The target is a cysteine-rich CPCC protein from Micromonosporaceae.

Target sequence: MSGPTGPVAAARTSGWATLAALPRLWNAAPVGEQSVPVACPCCASRTGGGTCPVCFWTDDGQTDTDADVVRGGPNGDLSLSHARLNFAVYGASHPRYQDMVRAPRPDELP

Starting nanobody, numbered sequentially along the chain: QVQLQESGGGLVQPGGSLRLSCAASGTSISTLAIGWYRQAPGKERELVASIDWAGRIVYAESVEGRFTISRDNVKNTLYLQMNSLKPEDTAMYYCRDVYRRSWGQGTQVTVSS

Modelled complex:
């Protein structure tokens, strides 16, 4: 039985000192966000996909290349192009969402 | 608090050009989704052009190809370059970020022979 897996070894050790130095430095520096959340295709806020709290567009995979297509899913009869126009006018992907949205937080700006 | 001040309007003949300015203070213009809107007498306000914090631009169909929106982050100013002006472009022009519900004084553009 090769000893307890209590982390030694390996890590261990350290000897035992072997892995302590590297992991500690690594661990200290990059704990924060390593990747930037995905930008909303409607309003460009970095809100991480899903239903955007800034404009209420739900990311259905549309991009600039199919922005005129109405997919009929969670965005109903809105195309991405139409939602972008609505955002420029109402601050939301549709005027019915004006009371459900908010301005982006500083960390959500590109 | 963000403040926006429109300027640059005037009287011009059809086919002429004007450049409108919207000076921002209280925040960097690069953090705004901001645009130009206009209201002609007896009509509702309409979007003319907008630019967002990622540089994406939207134009109304009636002005596309004739008007150009831009911003200068050093001068903290939004611009609207209006070329090939027509009498139907006559309106009060406003700049506004998309979340503000109030309007400034605007700047009058009048296109007539």
């Amino acid at each position: 039985m090769s000893g307890p897996t209590g982390p030694v070894a390996a890590a261990r050790t350290s000897g035992w000192a072997t892995l302590a130095a590297l992991p500690r430095l690594w661990n200290a520096a990059p704990v924060g966000e390593q990747s930037v959340p995905v930008a909303c295709p409607c309003c460009a806020s970095r809100t991480g996909g899903g239903t955007c709290p800034v404009c209420f567009w739900t990311d259905d995979g549309q991009t600039d290349t199919d922005a005129d297509v109405v997919r009929g899913g969670p965005n109903g009869d809105l195309s991405l192009s139409h939602a972008r126009l609505n955002f420029a006018v109402y601050g939301a992907s549709h005027p019915r969402y004006q009371d459900m949205v908010r301005a982006p937080r500083p960390d959500e700006l590109p | 608090q963000v403040q926006l001040q429109e300027s640059g309007g005037g009287l011009v003949q059809p086919g002429g050009s004007l450049r409108l300015s919207c000076a921002a203070s209280g925040t960097s213009i690069s953090t705004l989704a901001i645009g130009w809107y206009r209201q002609a007498p007896g009509k509702e306000r309409e979007l003319v052009a907008s630019i967002d914090w990622a540089g994406r631009i939207v134009y109304a169909e009636s002005v596309e190809g004739r008007f150009t929106i831009s911003r200068d982050n050093v001068k903290n100013t939004l611009y609207l370059q209006m070329n090939s002006l027509k009498p139907e472009d006559t309106a009060m022009y406003y700049c506004r970020d998309v979340y503000r519900r109030s309007w400034g004084q605007g700047t009058q553009v009048t296109v007539s022979s």

All structures and binding effects here are computed estimates that only experiments could confirm.

## Candidate 1

Is the variant with A33->V, Y99->K and R101->Q predicted to retain less affinity than the starting design?

Prediction: No, it retains about the same, so the start remains the running best. In CDR1, V33 rests against target F87 as alanine did. In CDR3, K99 trades tyrosine's broad packing for hydrogen bonds to the backbone of target V54 and G91, and Q101 gives up a marginal contact. Gains and losses may cancel.

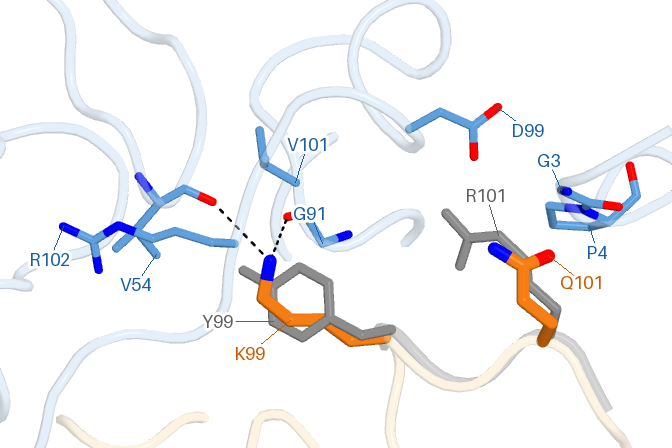
Y99->K and R101->Q near target V54, G91 and D99, with old side chains gray, new ones orange and target residues blue. In every panel, a dashed line is a polar contact in that particular model; some don't hold up in repeat predictions, and the text doesn't count them.

## Candidate 2

If the binder carried T31->L, would its modelled binding get stronger?

Prediction: No, it would weaken instead. Leucine keeps this CDR1 position against target L109, but in CDR2, W53 loses target V54 and R56 loses its hydrogen bond to target P41. The larger side chain may unsettle the neighbouring loop.

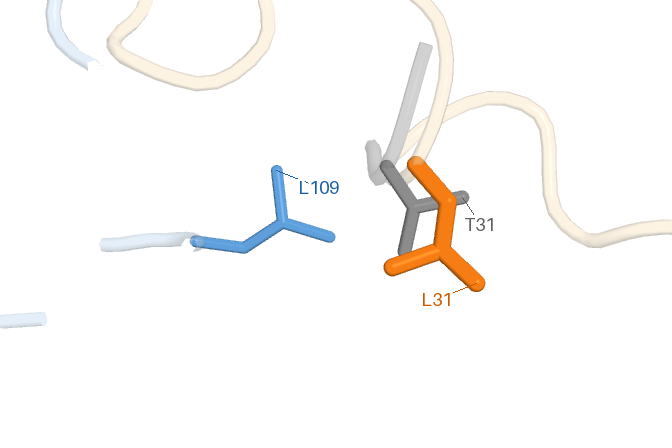
T31->L beside target L109.

## Candidate 3

Do S28->I, T31->Y and V98->I together favour or disfavour predicted binding?

Prediction: They disfavour it. I28 stays clear of the target, and Y31 still meets target L109. In CDR3, I98 leaves target F87 and A88 for Y90 while keeping G91, and binder R96 loses its backbone hydrogen bond to target V89. No single mutation can be blamed.

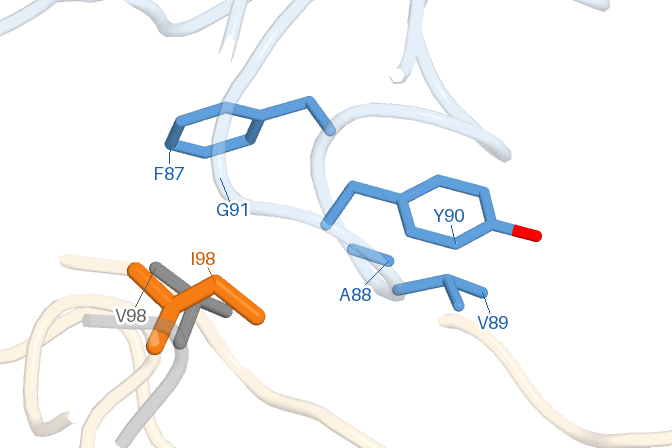
V98->I beside target residues F87 to G91.

## Candidate 4

Do T31->V, W53->V and R56->Y help or hurt in the model?

Prediction: They hurt badly. V31 keeps target L109. W53 had hydrogen-bonded to the backbone of target C43 and packed broadly, including against F87, P104 and L109, whereas valine reaches only A44 and P110. Y56 still lies against target R84 but lacks arginine's bonds to the P41 and C42 backbone. The CDR2 losses are the likeliest cause.

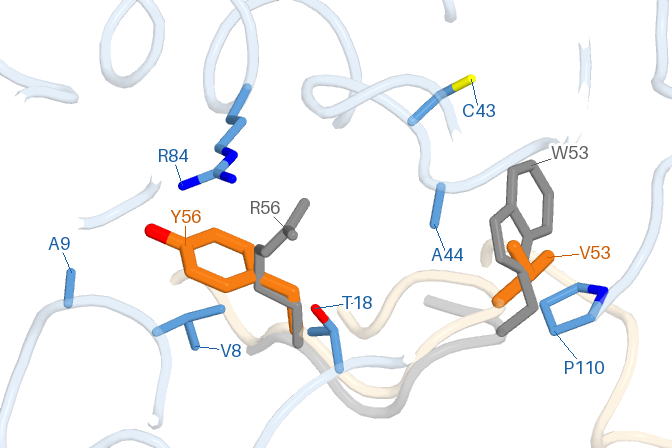
W53->V and R56->Y with target C43, A44, R84 and P110.

## Candidate 5

Is V98->I expected to make the binder stickier toward the target?

Prediction: No, likely much less sticky. Isoleucine keeps target F87 and A88 but loses G91. The binder shifts, separating its T31, A33 and W53 from target L109, F87 and V54, respectively. One extra carbon seems to fit poorly at this helix end.

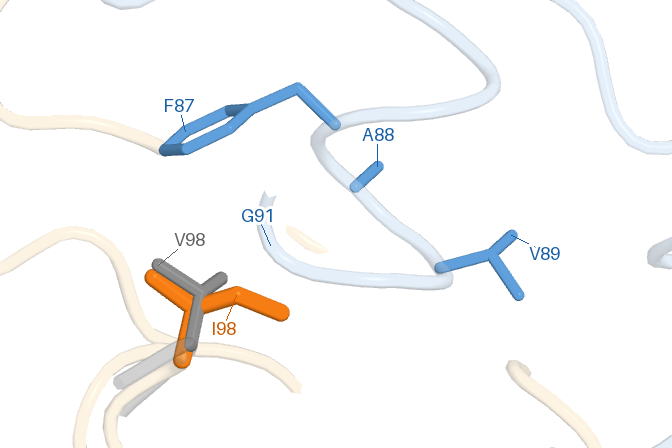
V98->I with target F87, A88, V89 and G91.

## Candidate 6

Does the variant with D52->F, R96->W and V98->N retain less predicted affinity than the running best?

Prediction: Yes, far less. No reliable bound arrangement emerges, so the new contacts are unknown. The mutations add two bulky rings, remove the arginine that bonded to target V89, and put a polar amide where valine met target F87, A88 and G91. Any of these could matter.

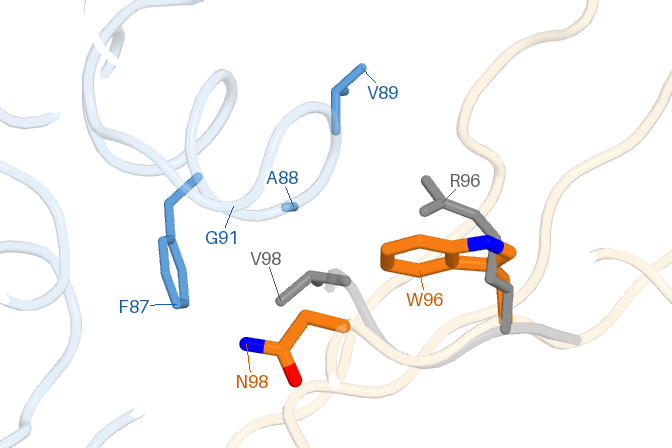
V98->N and R96->W laid onto the earlier pose, near target F87, A88, V89 and G91.

## Candidate 7

With T31->F, would the binder be expected to hold the target more tightly?

Prediction: No, its hold would weaken. Phenylalanine touches target L109, as threonine did, but the binder shifts. As with leucine, extra hydrophobic bulk brings no new partner and may be awkward to accommodate.

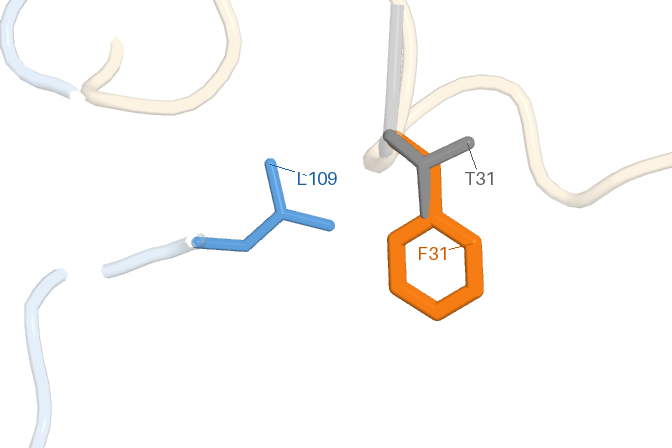
T31->F beside target L109.

## Candidate 8

Do T31->D, V58->T and Y99->L favour or disfavour modelled binding?

Prediction: They strongly disfavour it. Charged D31 only grazes the hydrophobic target L109, and T58 in CDR2 loses a faint contact with target R84 and L85. L99 keeps target A103 and P104 but drops F87, G91 and R102. Binder W53 also loses its bond to target C43, so the damage appears widespread.

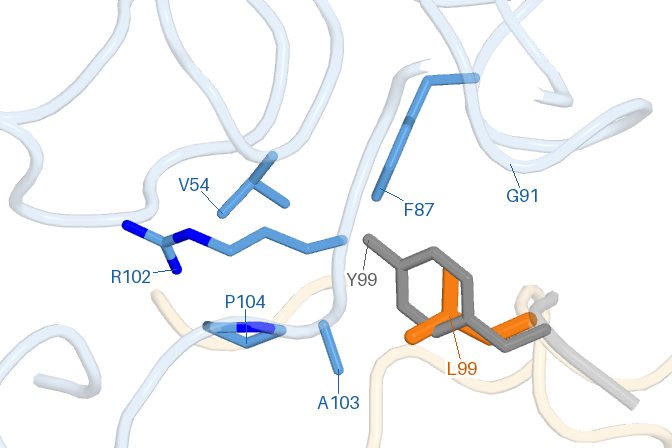
Y99->L with target F87, G91, R102, A103 and P104.

## Candidate 9

Does V98->K help or hurt predicted binding?

Prediction: It helps, and this candidate becomes the running best. Lysine gives up target F87, lies along A88 to G91 and hydrogen-bonds to the A88 backbone. A flexible chain with a positive tip plausibly suits the exposed carbonyls at a helix end. The binder shifts, and its framework Y37 switches its hydrogen bond from target A88 to V89.

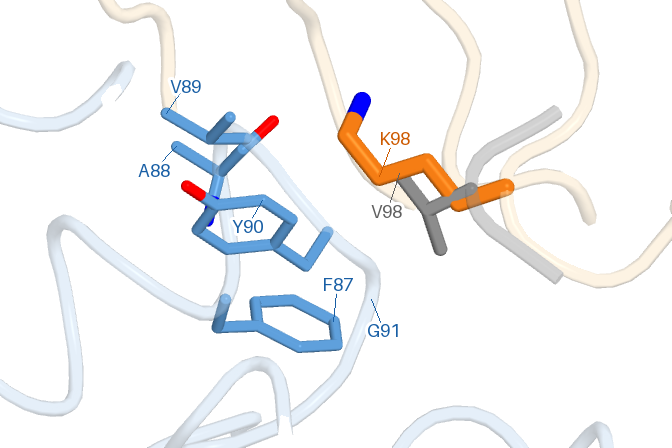
V98->K beside target residues F87 to G91.

## Candidate 10

Are D52->E, W53->F and G55->P likely to make the binder stickier?

Prediction: No, likely far less sticky. The model finds no dependable placement for this variant. Phenylalanine lacks the ring NH with which tryptophan can bond to target C43, proline restricts the CDR2 backbone, and glutamate lengthens a side chain near target F87. Their effects cannot be separated.

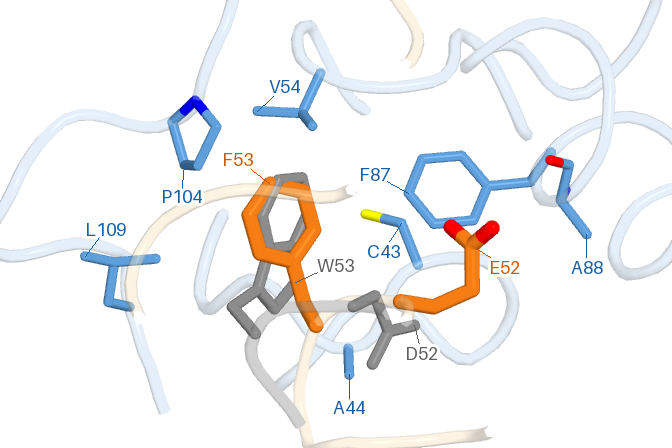
W53->F and D52->E laid onto the earlier pose, near target C43, V54, F87 and P104.

## Candidate 11

Is the variant with R56->G, Y99->F and R101->N predicted to retain less affinity than the running best?

Prediction: Yes, it retains much less. G56 loses arginine's bonds to the backbone of target C42 and C43. F99 still packs but, lacking a hydroxyl, no longer bonds to target V54 and G91. N101 loses a salt bridge to target D99. The binder shifts, perhaps because so many polar links go at once.

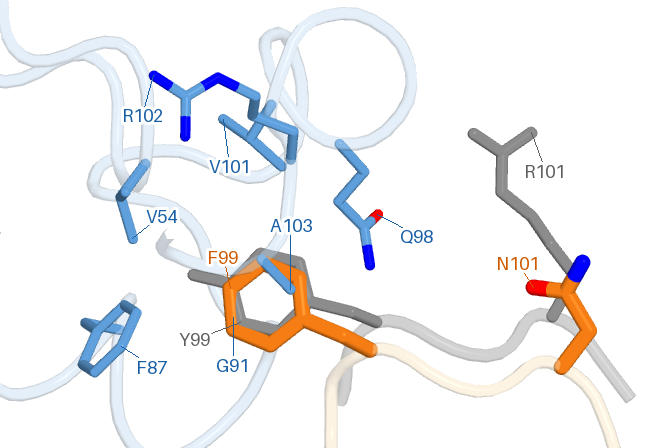
Y99->F and R101->N with target V54, F87, G91 and R102.

## Candidate 12

If the binder carried D52->N, would its computed binding get stronger?

Prediction: No, it would weaken sharply. Aspartate only brushed target F87, while asparagine donates a hydrogen bond to the target C43 backbone. However, the binder shifts, its R56 loses bonds to target C42 and C43, and its Y37 loses the bond to target V89. In this setting, the new bond seems to cost more than it brings.

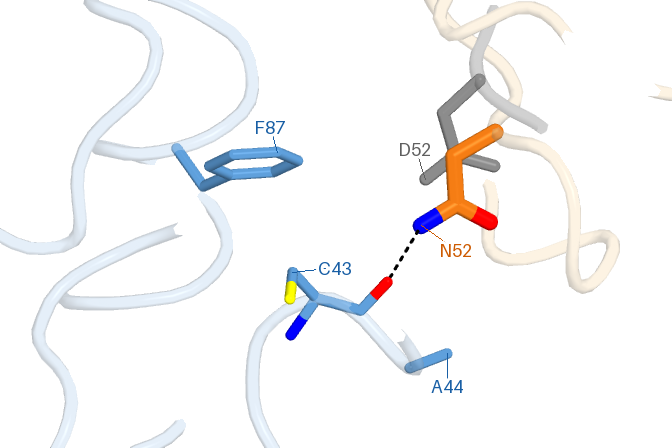
D52->N with target C43, A44 and F87.

## Candidate 13

Does S28->I favour or disfavour predicted binding?

Prediction: It does neither, and is not carried forward. Neither serine nor isoleucine at this CDR1 position makes lasting contact with the target. A hydrogen bond appears between binder E64 and target S14 without evident benefit.

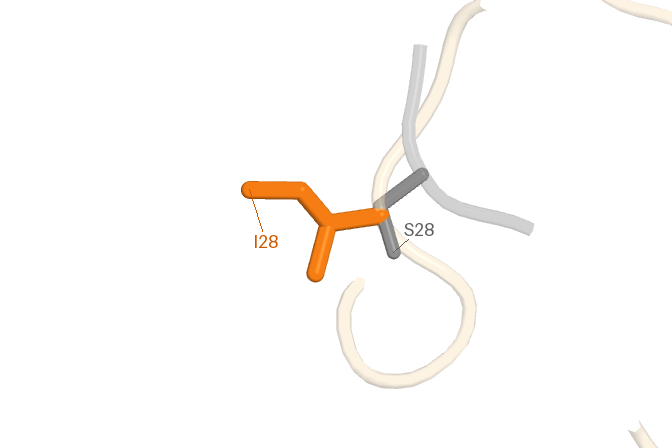
S28->I, with no target residue close enough to draw.

## Candidate 14

Does T31->L help or hurt in the model now that the binder carries K98?

Prediction: It hurts. Leucine again keeps the contact with target L109, and the binder shifts. The contacts explain little, but enlarging position 31 is now disfavoured in two backgrounds.

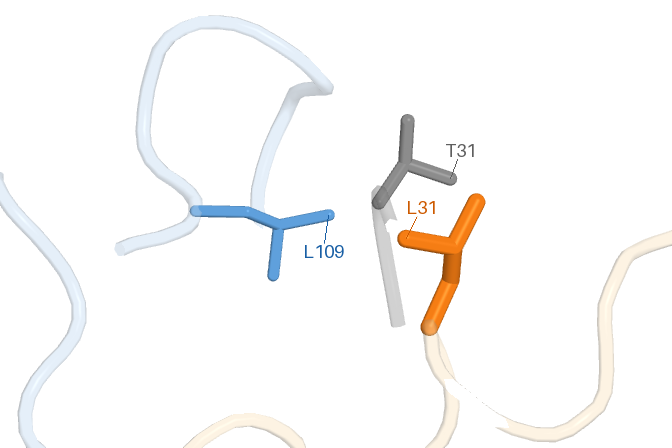
T31->L next to target L109.

## Candidate 15

Is K98->F expected to make the binder stickier?

Prediction: No, likely far less sticky. Phenylalanine meets target F87, A88 and G91 but cannot replace lysine's hydrogen bond. The binder shifts, losing the links from its Y37 to target V89 and its R101 to target D99. As with isoleucine, a hydrophobic group larger than valine seems ill suited here.

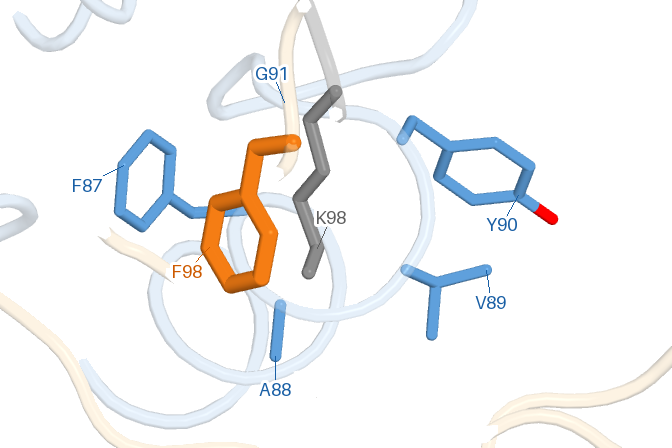
K98->F beside target residues F87 to G91.

## Candidate 16

Does the variant with D52->N, G55->D and K98->V retain less predicted affinity than the running best?

Prediction: No, it holds more and becomes the running best. N52 bonds to the target C43 backbone, D55 makes no lasting contact, and the restored V98 touches only target G91. As the binder shifts, its R56 trades a bond to target C43 for one to P41 and gains a salt bridge to target D64. Binder Y37 returns to target A88. Since D52->N alone was strongly disfavoured, its value apparently depends on one or both accompanying mutations.

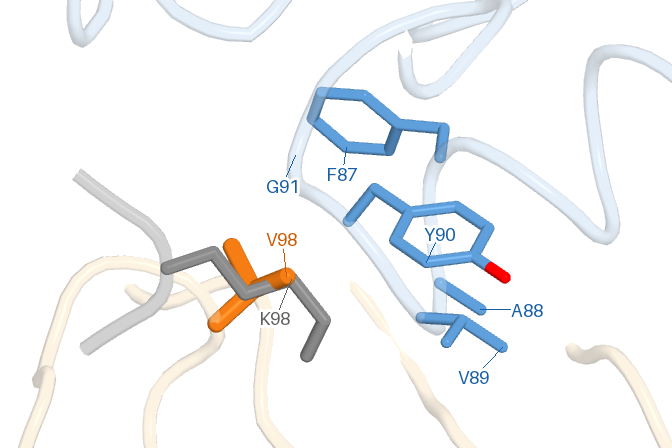
K98->V beside target residues F87 to G91.

## Candidate 17

If the binder carried S50->F, would its modelled binding get stronger?

Prediction: No, it would weaken instead. Serine in CDR2 only skims target A88, whereas phenylalanine presses against F87 and A88. The added packing does not explain the decline, though the ring may crowd the helix.

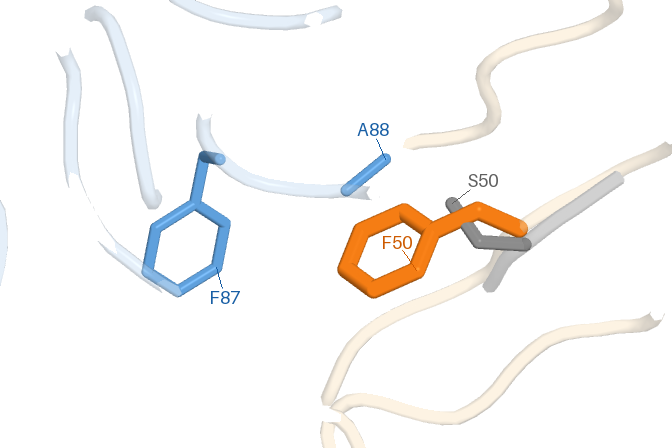
S50->F beside target F87 and A88.

## Candidate 18

Do T31->A, N52->Y and Y99->I favour or disfavour predicted binding?

Prediction: They disfavour it heavily. A31 scarcely reaches target L109, Y52 trades the hydrogen bond to target C43 for packing on F87, and I99 exchanges target P104 for F87. Binder R56 also loses its salt bridge to target D64. The new hydrophobic contacts apparently cannot repay these losses.

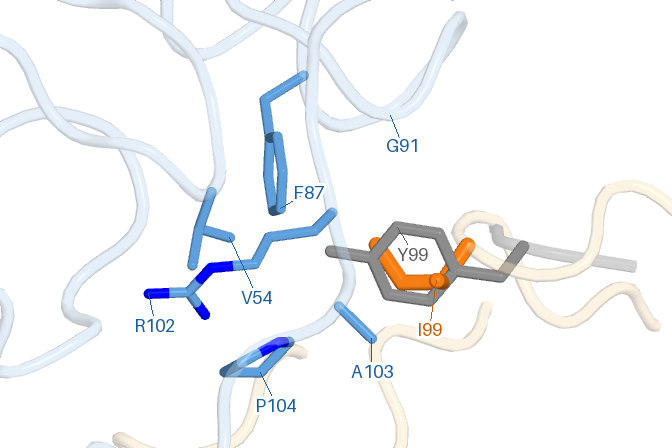
Y99->I with target F87, A103 and P104.

## What this target wants

The best design overall is candidate 16, predicted to bind far better than the start, from which it differs only by D52->N and G55->D.

Final sequence: QVQLQESGGGLVQPGGSLRLSCAASGTSISTLAIGWYRQAPGKERELVASINWADRIVYAESVEGRFTISRDNVKNTLYLQMNSLKPEDTAMYYCRDVYRRSWGQGTQVTVSS

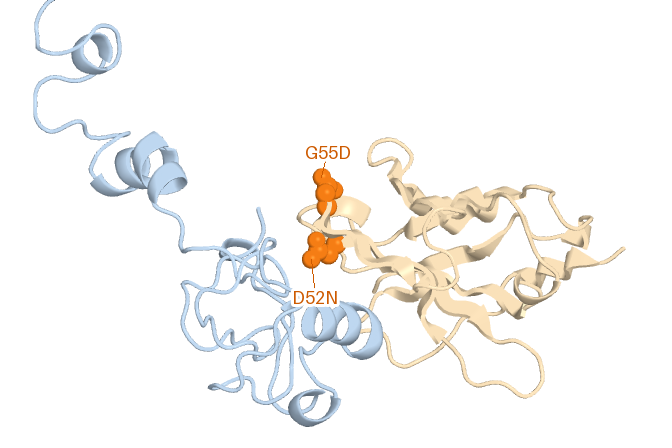
The whole final complex, with the target pale blue, the binder pale orange and the side chains that differ from the start as orange spheres.

The predictions favour hydrogen-bond donors in CDR2 facing the backbone of the target's P41 to C43 loop. Binder W53 supplies one while covering target F87, P104, L109 and P110. Binder R56 supplies more and pairs with target D64, despite lying near the like-charged R84. N52 adds another, but is favoured only in combination with D55 and V98.

Along the target helix, the modelled interface uses binder Y37 to bond to A88, L47 to cover A88 and V89, and V58 to meet R84 and L85. Binder position 98 suits a compact valine or, alongside D52, a flexible lysine. Binder Y99 rests on target A103 and P104, and T31 on target L109.

The predictions argue against bulky hydrophobic residues at binder positions 31, 50 and 98. Every variant replacing W53 or R56 also fares far worse, though always with other mutations present. A new contact appears worthwhile only if the rest of the interface holds up around it.